# Side-chain changes in a nanobody designed against a helix-turn-helix regulator

Target, a helix-turn-helix transcriptional regulator from Eubacteriales (possibly a single domain): MDELQPFITLEKTVHIFRLLAENMNYFPDYDKDTEDTLALTTMIGYVQKNYPHKIMLKDISSSGNCCKTKCTSLFQKYLNTSPMVYLNRYRLEKSVFLLQNTTMSVTEIAYTCGFSNSSYFCELFHKYYNTTPGKFRSSNR

Starting nanobody, numbered sequentially rather than by an antibody scheme: QVQLVESGGGLVQPGRSLRLSCAASGYLFRLFTPAWYRQAPGKQRELVASIGVLGETEYADSVKGRFTISRDNGKNTVYLQMNSLKPEDTAVYYCNVPFLGYWGQGTQVTVSS

Co-folded model of the target and the binder:
């Protein structure tokens, strides 16, 4: 009885460690790039929250607690785009929602999405959707 | 590179519920802003719901209050809980990352008696 106690204790200890290891295996592995992807996630979140307002590159980079050069490199590395291009494409996606779900004018949509110039909005919209905002809305089926 | 696989579609009666799932491959899932789109026959694809990287959600007016989008970054999965389904919700539902242009194959949802 007593000579078995150390083996019983070891068995329970090994079982506890096995349970911990099994639960650790169910969590996603901690990525070596976690600090960088956390910073990038924060900067993306800043864009997604603030896109209707004026945003400069320094605002995006500061939100992720990094310099402009680091901000740009992270967007390029993980998203294959620049921060300002990402912002404007995000604004365009929001404009599609407004075109399909509201009666707002094209000019109102441009300013609501954060474009300072409705002519630039229309040019950028044509670049990515191969049509004008007005035609996009009227061709809605 | 991201691959998206939708599941959970089917035929249901009006007033019932379905839960759609979109499984994504890749360690970058938490950087994506997945969205659910739908396309009824003869109609343009329309945004149904989207979820941002910090969990903020947006819904089309036609589904607000009935549908809930959520994400589980640990499982690389985004969900669409669809309650109080109506015949006008009948469509092919697509999971998409709009900025990066990745689309799934779609899953059919049919709501009829």
């Amino acid at each position: 009885m007593d000579e078995l106690q150390p083996f019983i204790t070891l068995e329970k200890t090994v079982h506890i460690f096995r349970l911990l290891a099994e639960n650790m295996n169910y969590f996603p592995d901690y990525d070596k790039d976690t600090e960088d992807t956390l910073a990038l996630t924060t900067m993306i979140g800043y864009v997604q929250k603030n896109y209707p307002h004026k945003i400069m590159l320094k605002d995006i980079s500061s939100s992720g607690n990094c310099c402009k050069t680091k901000c740009t490199s992270l967007f390029q590395k993980y998203l294959n785009t620049s921060p300002m291009v990402y912002l404007n494409r995000y604004r365009l996606e929001k404009s599609v929602f407004l075109l399909q779900n509201t009666t707002m004018s094209v000019t109102e949509i441009a300013y609501t999405c954060g474009f300072s110039n409705s002519s630039y909005f229309c040019e950028l919209f044509h670049k990515y959707y191969n049509t004008t905002p007005g035609k996009f809305r009227s061709s809605n089926r | 590179q991201v691959q998206l696989v939708e599941s959970g579609g089917g035929l249901v009666q009006p007033g019932r519920s379905l839960r759609l799932s979109c499984a994504a491959s890749g360690y970058l899932f938490r950087l994506f802003t997945p969205a659910w789109y739908r396309q009824a026959p003869g109609k343009q694809r329309e945004l149904v719901a989207s979820i941002g990287v910090l969990g903020e959600t947006e819904y089309a007016d036609s589904v607000k209050g009935r549908f809930t989008i959520s994400r589980d970054n640990g499982k690389n999965t985004v969900y669409l809980q669809m309650n109080s389904l109506k015949p006008e919700d009948t469509a092919v539902y697509y999971c998409n990352v709009p900025f990066l242009g990745y689309w799934g194959q779609g899953t059919q949802v049919t709501v009829s008696s």

All structures were predicted, and every outcome was inferred from them rather than measured.

## Trial 1

Leu31Met in CDR1 and Leu100Arg in CDR3 were together predicted to destabilize the starting complex. Leu31 had nestled against target Leu40, Thr41, Ile44 and Tyr78. In a shifted pose, methionine reached Thr37 but left Thr41 and Tyr78, while Arg100 only grazed target Leu79. Branched leucine may fit this largely hydrophobic patch better. Neither change was kept.

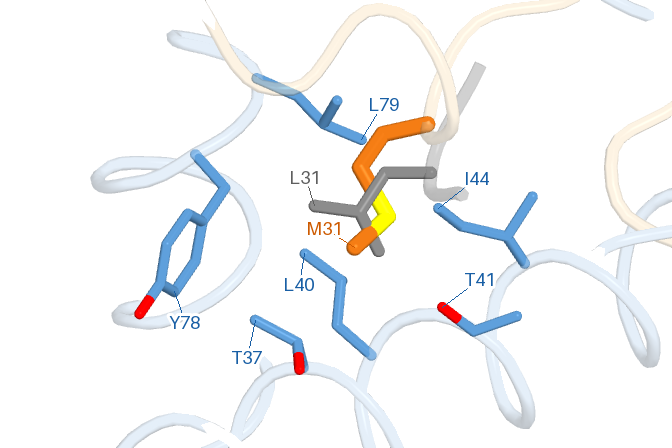
Leu31Met near target Thr37, Leu40, Thr41, Ile44 and Tyr78, with old side chains gray, new ones orange and target residues blue. Here and below, any dashes link polar atoms that lie close in one sampled model; the text counts only contacts that most of the models share.

## Trial 2

With Phe32Tyr in CDR1 and Gly52Asn in CDR2, the nanobody was predicted to bind much more tightly. Phe32 had lacked a steady partner, whereas tyrosine rested on target Leu79. Gly52 had only brushed target Gln48; asparagine lay against it and hydrogen-bonded to target Tyr90, plausibly filling a polar gap. The pose shifted, adding contacts from binder Leu47 and Ser50 to target Val96 and Phe97, respectively. This design became the running best.

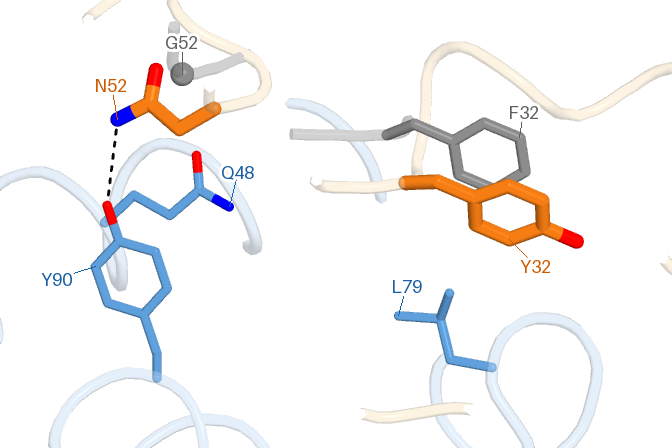
Gly52Asn and Phe32Tyr with target Gln48, Leu79 and Tyr90.

## Trial 3

The CDR3 changes Leu100Gly and Gly101Ile were predicted to stabilize the complex. Leu100 had scarcely met target Leu79, so glycine sacrificed little. Ile101 leaned on target Arg89, where Gly101 had made no lasting contact, and binder Leu28 gained target Thr37. The hydrocarbon stem of arginine can support a nonpolar neighbor, which may explain the gain. Both changes were carried forward.

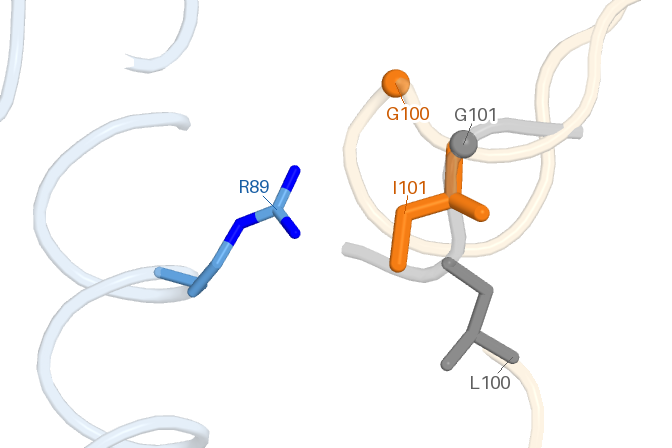
Leu100Gly and Gly101Ile beside target Arg89, with the old binder overlaid on the new pose.

## Trial 4

Ser50Glu in CDR2, combined with Ile101Phe, was predicted to weaken binding. Glu50 kept serine's contact with target Phe97 and formed a salt bridge with Lys94, but sat close to the like-charged Glu93. Phe101 lost target Arg89. Repulsion, lost packing or both could have outweighed the salt bridge, and the running best stood.

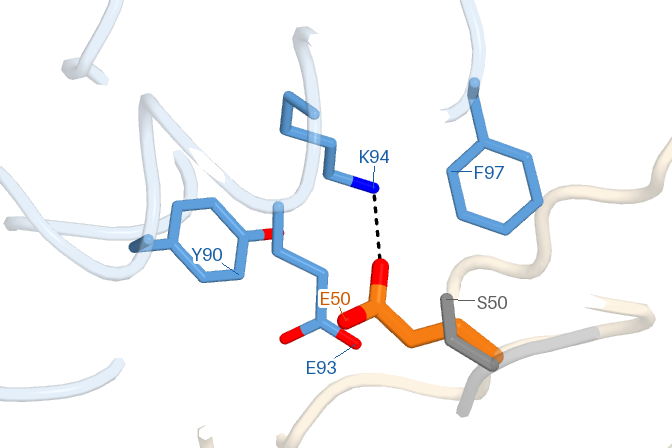
Ser50Glu with target Tyr90, Glu93, Lys94 and Phe97.

## Trial 5

Tyr27Met in CDR1 and Ile101Leu left predicted binding about the same. Methionine gave up tyrosine's marginal contact with target Tyr78, and Leu101 touched target Arg89 more lightly than isoleucine had. Neither contact appeared essential, and the changes were not adopted.

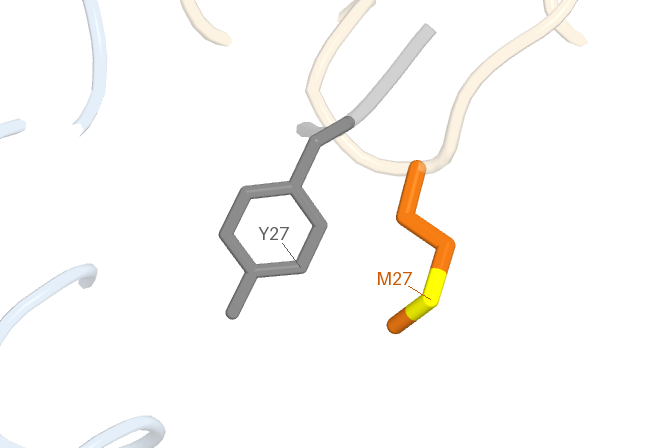
Tyr27Met, with the old binder overlaid on the new pose and no target residue close enough to draw.

## Trial 6

Pairing Tyr27Gly with Phe99Tyr in CDR3 made little difference to predicted stability. Gly27 had no steady partner. Phe99 had lain among target Tyr86, Arg89, Tyr90 and Glu93, with a backbone hydrogen bond to Arg89; tyrosine retained only Tyr86. Binder Arg30 gained a hydrogen bond to target Thr41, but the contacts did not readily explain why so much loss was tolerated. The running best was unchanged.

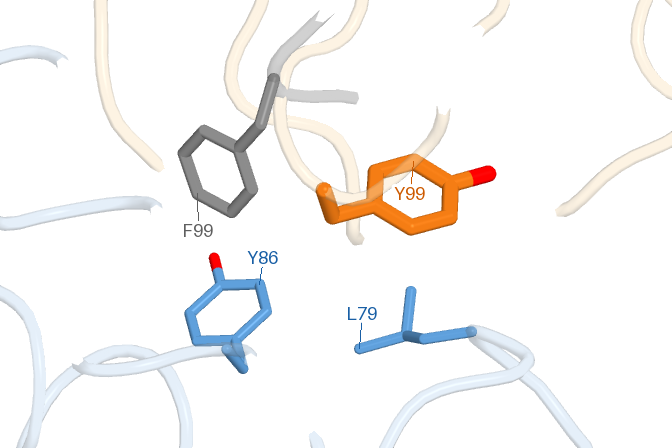
Phe99Tyr near target Leu79 and Tyr86, with the old binder overlaid on the new pose.

## Trial 7

Arg30Thr and Thr33Arg, both in CDR1, were predicted to destabilize the complex severely. Arg30 had skimmed target Thr37, while Thr33 had lightly touched target Gln48, Tyr86, Tyr90 and Glu93. The variant could not be placed reliably, so its contacts were unknown. Arginine may have been too large for the enclosed space at position 33. Both changes were discarded.

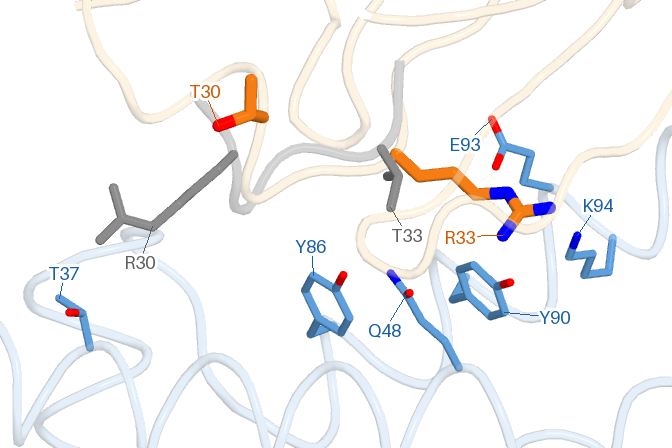
Thr33Arg and Arg30Thr overlaid on the earlier design's pose, near target Thr37, Gln48, Tyr86, Tyr90 and Glu93.

## Trial 8

A variant carrying Glu58Ile in CDR2 and Ile101Glu was predicted to bind far more weakly and was set aside. Ile58 still touched target Lys94 and Phe97 but could not form glutamate's salt bridge with Lys94. Glu101 replaced nonpolar contact with a salt bridge to target Arg89, while contacts from binder Leu28, Leu47 and Ser50 were lost. The new charge pair apparently did not compensate.

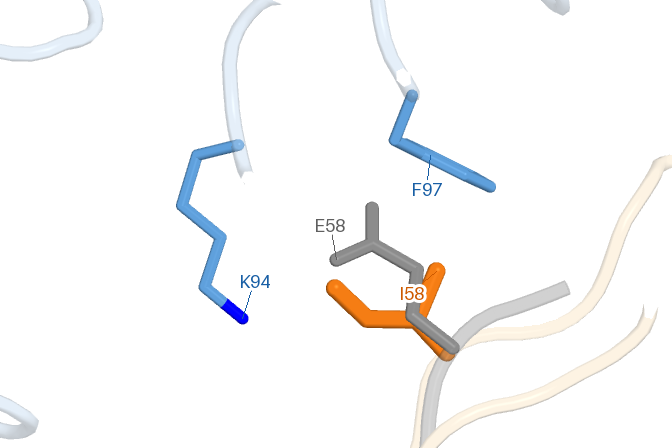
Glu58Ile with target Lys94 and Phe97.

## Trial 9

A large predicted destabilization followed the CDR1 changes Leu28Glu and Arg30His. Leu28 had spanned target Thr37 and Tyr78, whereas glutamate kept only Tyr78. His30, like arginine, made only glancing contact, and binder Tyr59 lost its backbone hydrogen bond to target Asn101. Placing a charge where leucine had made nonpolar contact may have been costly. The pair was dropped.

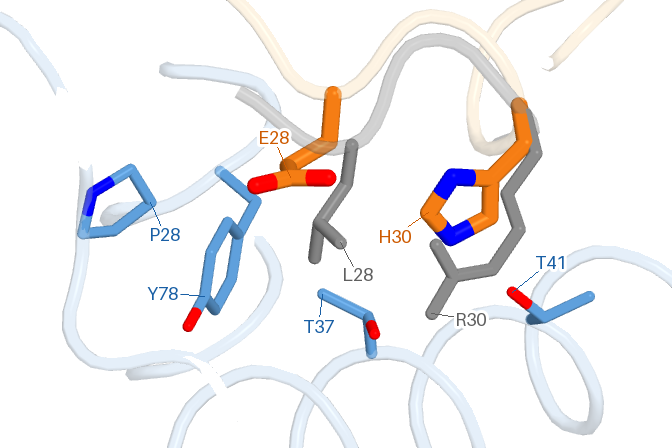
Leu28Glu and Arg30His near target Thr37, Thr41 and Tyr78, with the old binder overlaid on the new pose.

## Trial 10

Tyr27Leu, with Val53Ala in CDR2, was predicted to bind more weakly than the running best. Ala53 preserved the backbone hydrogen bond to target Gln48 but lost valine's packing against Ile44 and Gln48. Leu27 made no steady contact. Because earlier variants had tolerated replacing Tyr27, the smaller side chain at 53 was the likelier cause. Neither change was retained.

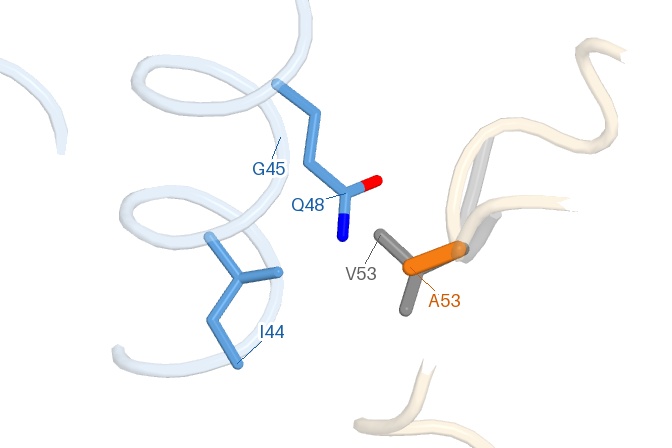
Val53Ala with target Ile44, Gly45 and Gln48.

## Trial 11

Together, Leu54Asn and Tyr59Lys in CDR2 were predicted to destabilize the complex markedly. Asn54 stayed against target Gly45, as leucine had, and added a hydrogen bond to its backbone. Lys59, however, lost tyrosine's backbone hydrogen bond to target Asn101 and only brushed Phe97. Binder Leu47 also lost target Val96 and Gln100, suggesting that this edge of the interface had loosened. The variant was not pursued.

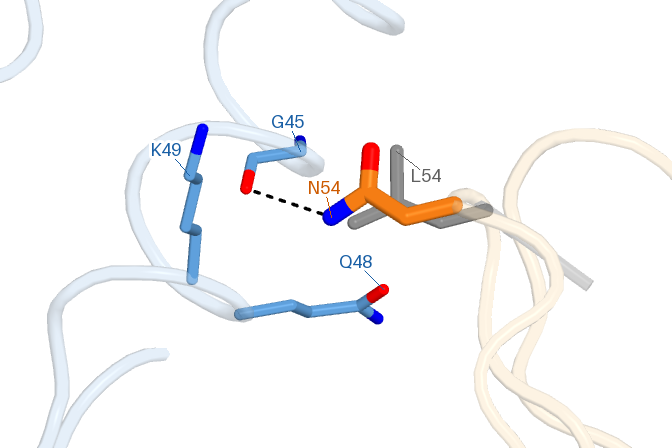
Leu54Asn with target Gly45, Gln48 and Lys49.

## Trial 12

Val53Met and Phe99Val gave much weaker predicted binding and were not kept. Met53 held target Ile44 and the backbone bond to Gln48, but traded packing against Gln48 for Thr41. Val99 retained only target Glu93, losing Tyr86, Arg89 and Tyr90. Since Tyr99 had been tolerated, losing the aromatic ring may have mattered, although Met53 could have contributed.

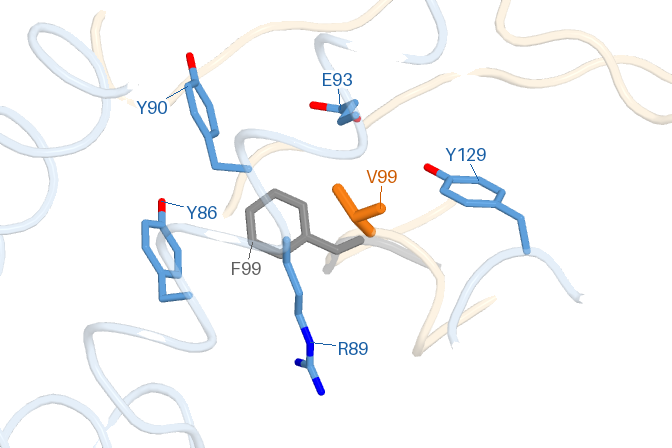
Phe99Val with target Tyr86, Arg89, Tyr90, Glu93 and Tyr129.

## Trial 13

Introducing Val53Asn and Tyr59His was predicted to destabilize the complex. Asn53 kept valine's contacts and added another hydrogen bond to target Gln48, but placed a polar amide against hydrophobic Ile44. His59, like Lys59, lost the backbone bond to target Asn101, and binder Ser50 left target Phe97. Either change could have been responsible, and the running best remained.

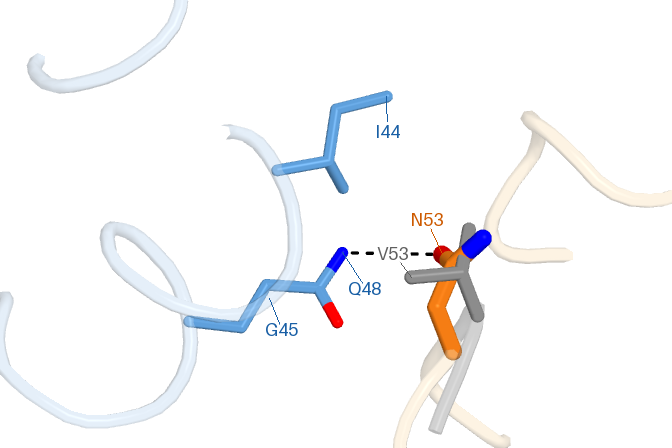
Val53Asn with target Ile44, Gly45 and Gln48.

## Trial 14

With Thr33Ser in CDR1 and Pro98Gly in CDR3, the nanobody was predicted to bind more tightly. Serine replaced threonine's faint contacts with a hydrogen bond to target Gln48, perhaps because losing a methyl group let the hydroxyl turn toward it. Gly98 lightly touched target Arg89, where proline had had no steady partner, and may have relaxed the loop. The pair entered the running best.

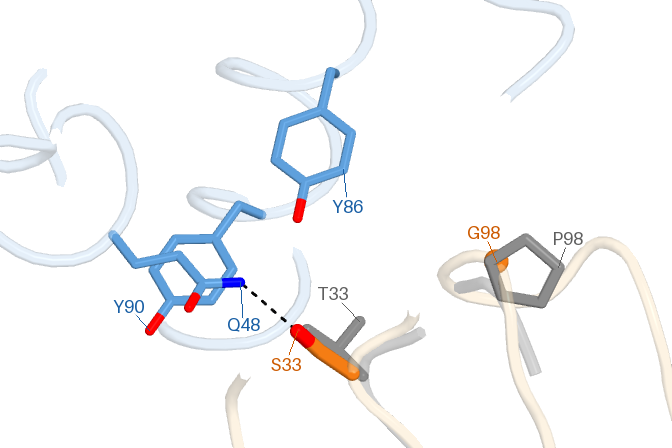
Thr33Ser and Pro98Gly with target Gln48, Tyr86 and Tyr90.

## Trial 15

The adjacent CDR1 changes Tyr32His and Ser33Gly were predicted to weaken binding greatly. His32 hydrogen-bonded to target Tyr86 but abandoned tyrosine's contact with Leu79, and Gly33 lacked the hydroxyl that had bonded to target Gln48. The pose shifted, separating binder Leu28, Leu47 and Ser50 from target Tyr78, Val96 and Phe97, respectively. These losses probably outweighed the new bond. Both changes were rejected.

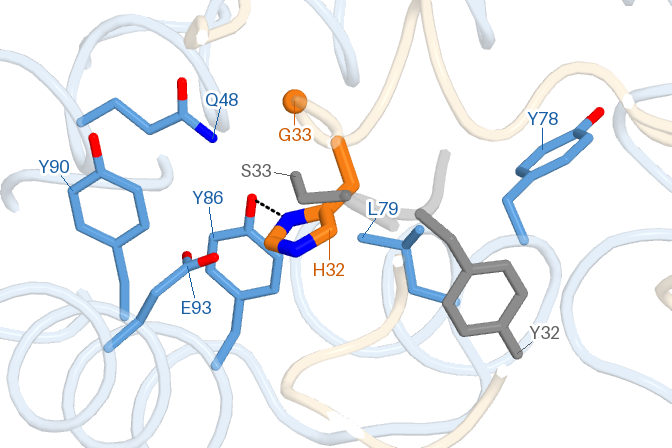
Tyr32His and Ser33Gly near target Gln48, Leu79 and Tyr86.

## Trial 16

Leu31Lys and Ser50Ile were predicted to destabilize the complex strongly. Leu31 had rested against target Thr41, Ile44 and Tyr78, and Ser50 against target Phe97. No dependable pose emerged for the variant. Lysine may have brought a charge into a hydrophobic patch, or isoleucine may have crowded Phe97. Neither was carried forward.

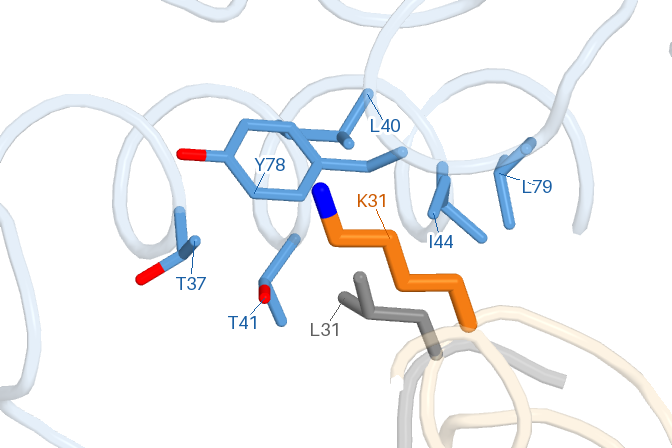
Leu31Lys overlaid on the earlier design's pose, near target Leu40, Thr41, Ile44 and Tyr78.

## Final design and target preferences

The best design overall came from trial 14 and carried Phe32Tyr, Thr33Ser, Gly52Asn, Pro98Gly, Leu100Gly and Gly101Ile. It was predicted to bind much more tightly than the starting nanobody, with a confidently modelled interface.

Final sequence: QVQLVESGGGLVQPGRSLRLSCAASGYLFRLYSPAWYRQAPGKQRELVASINVLGETEYADSVKGRFTISRDNGKNTVYLQMNSLKPEDTAVYYCNVGFGIYWGQGTQVTVSS

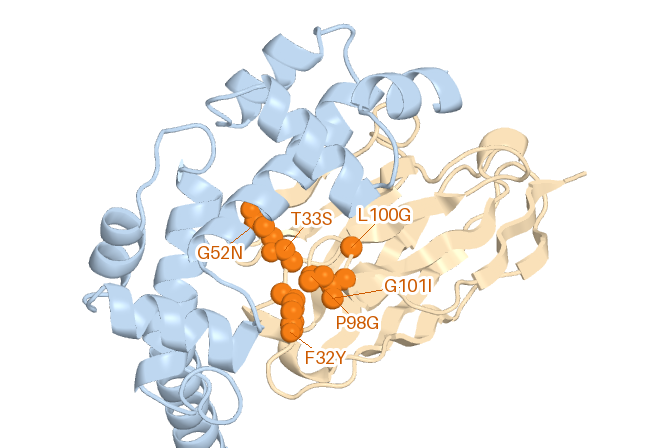
The whole final complex, with the target pale blue, the binder pale orange and side chains that differ from the start as orange spheres.

Because changes were made in pairs, individual preferences remained inferences. The predictions favored hydrophobic or aromatic side chains against target Thr41, Ile44, Tyr78 and Leu79, supplied by binder Leu28, Leu31, Tyr32 and Val53. Around target Gln48 and Tyr90, they favored compact hydrogen-bonding residues, namely binder Ser33 and Asn52. Near target Tyr86 and Arg89, they favored an aromatic ring at binder position 99 and an aliphatic side chain at 101, with glycines at 98 and 100. They also favored keeping binder Glu58 paired with target Lys94, Leu47 and a small residue at 50 against target Phe97, and Tyr59 with its backbone bond to target Asn101. Binder position 27 appeared tolerant.

The predictions disfavored variants with charges at binder positions 28 or 31, a bulky residue at 33, or an acid beside target Glu93. A new hydrogen bond or salt bridge was generally not enough when established packing was lost.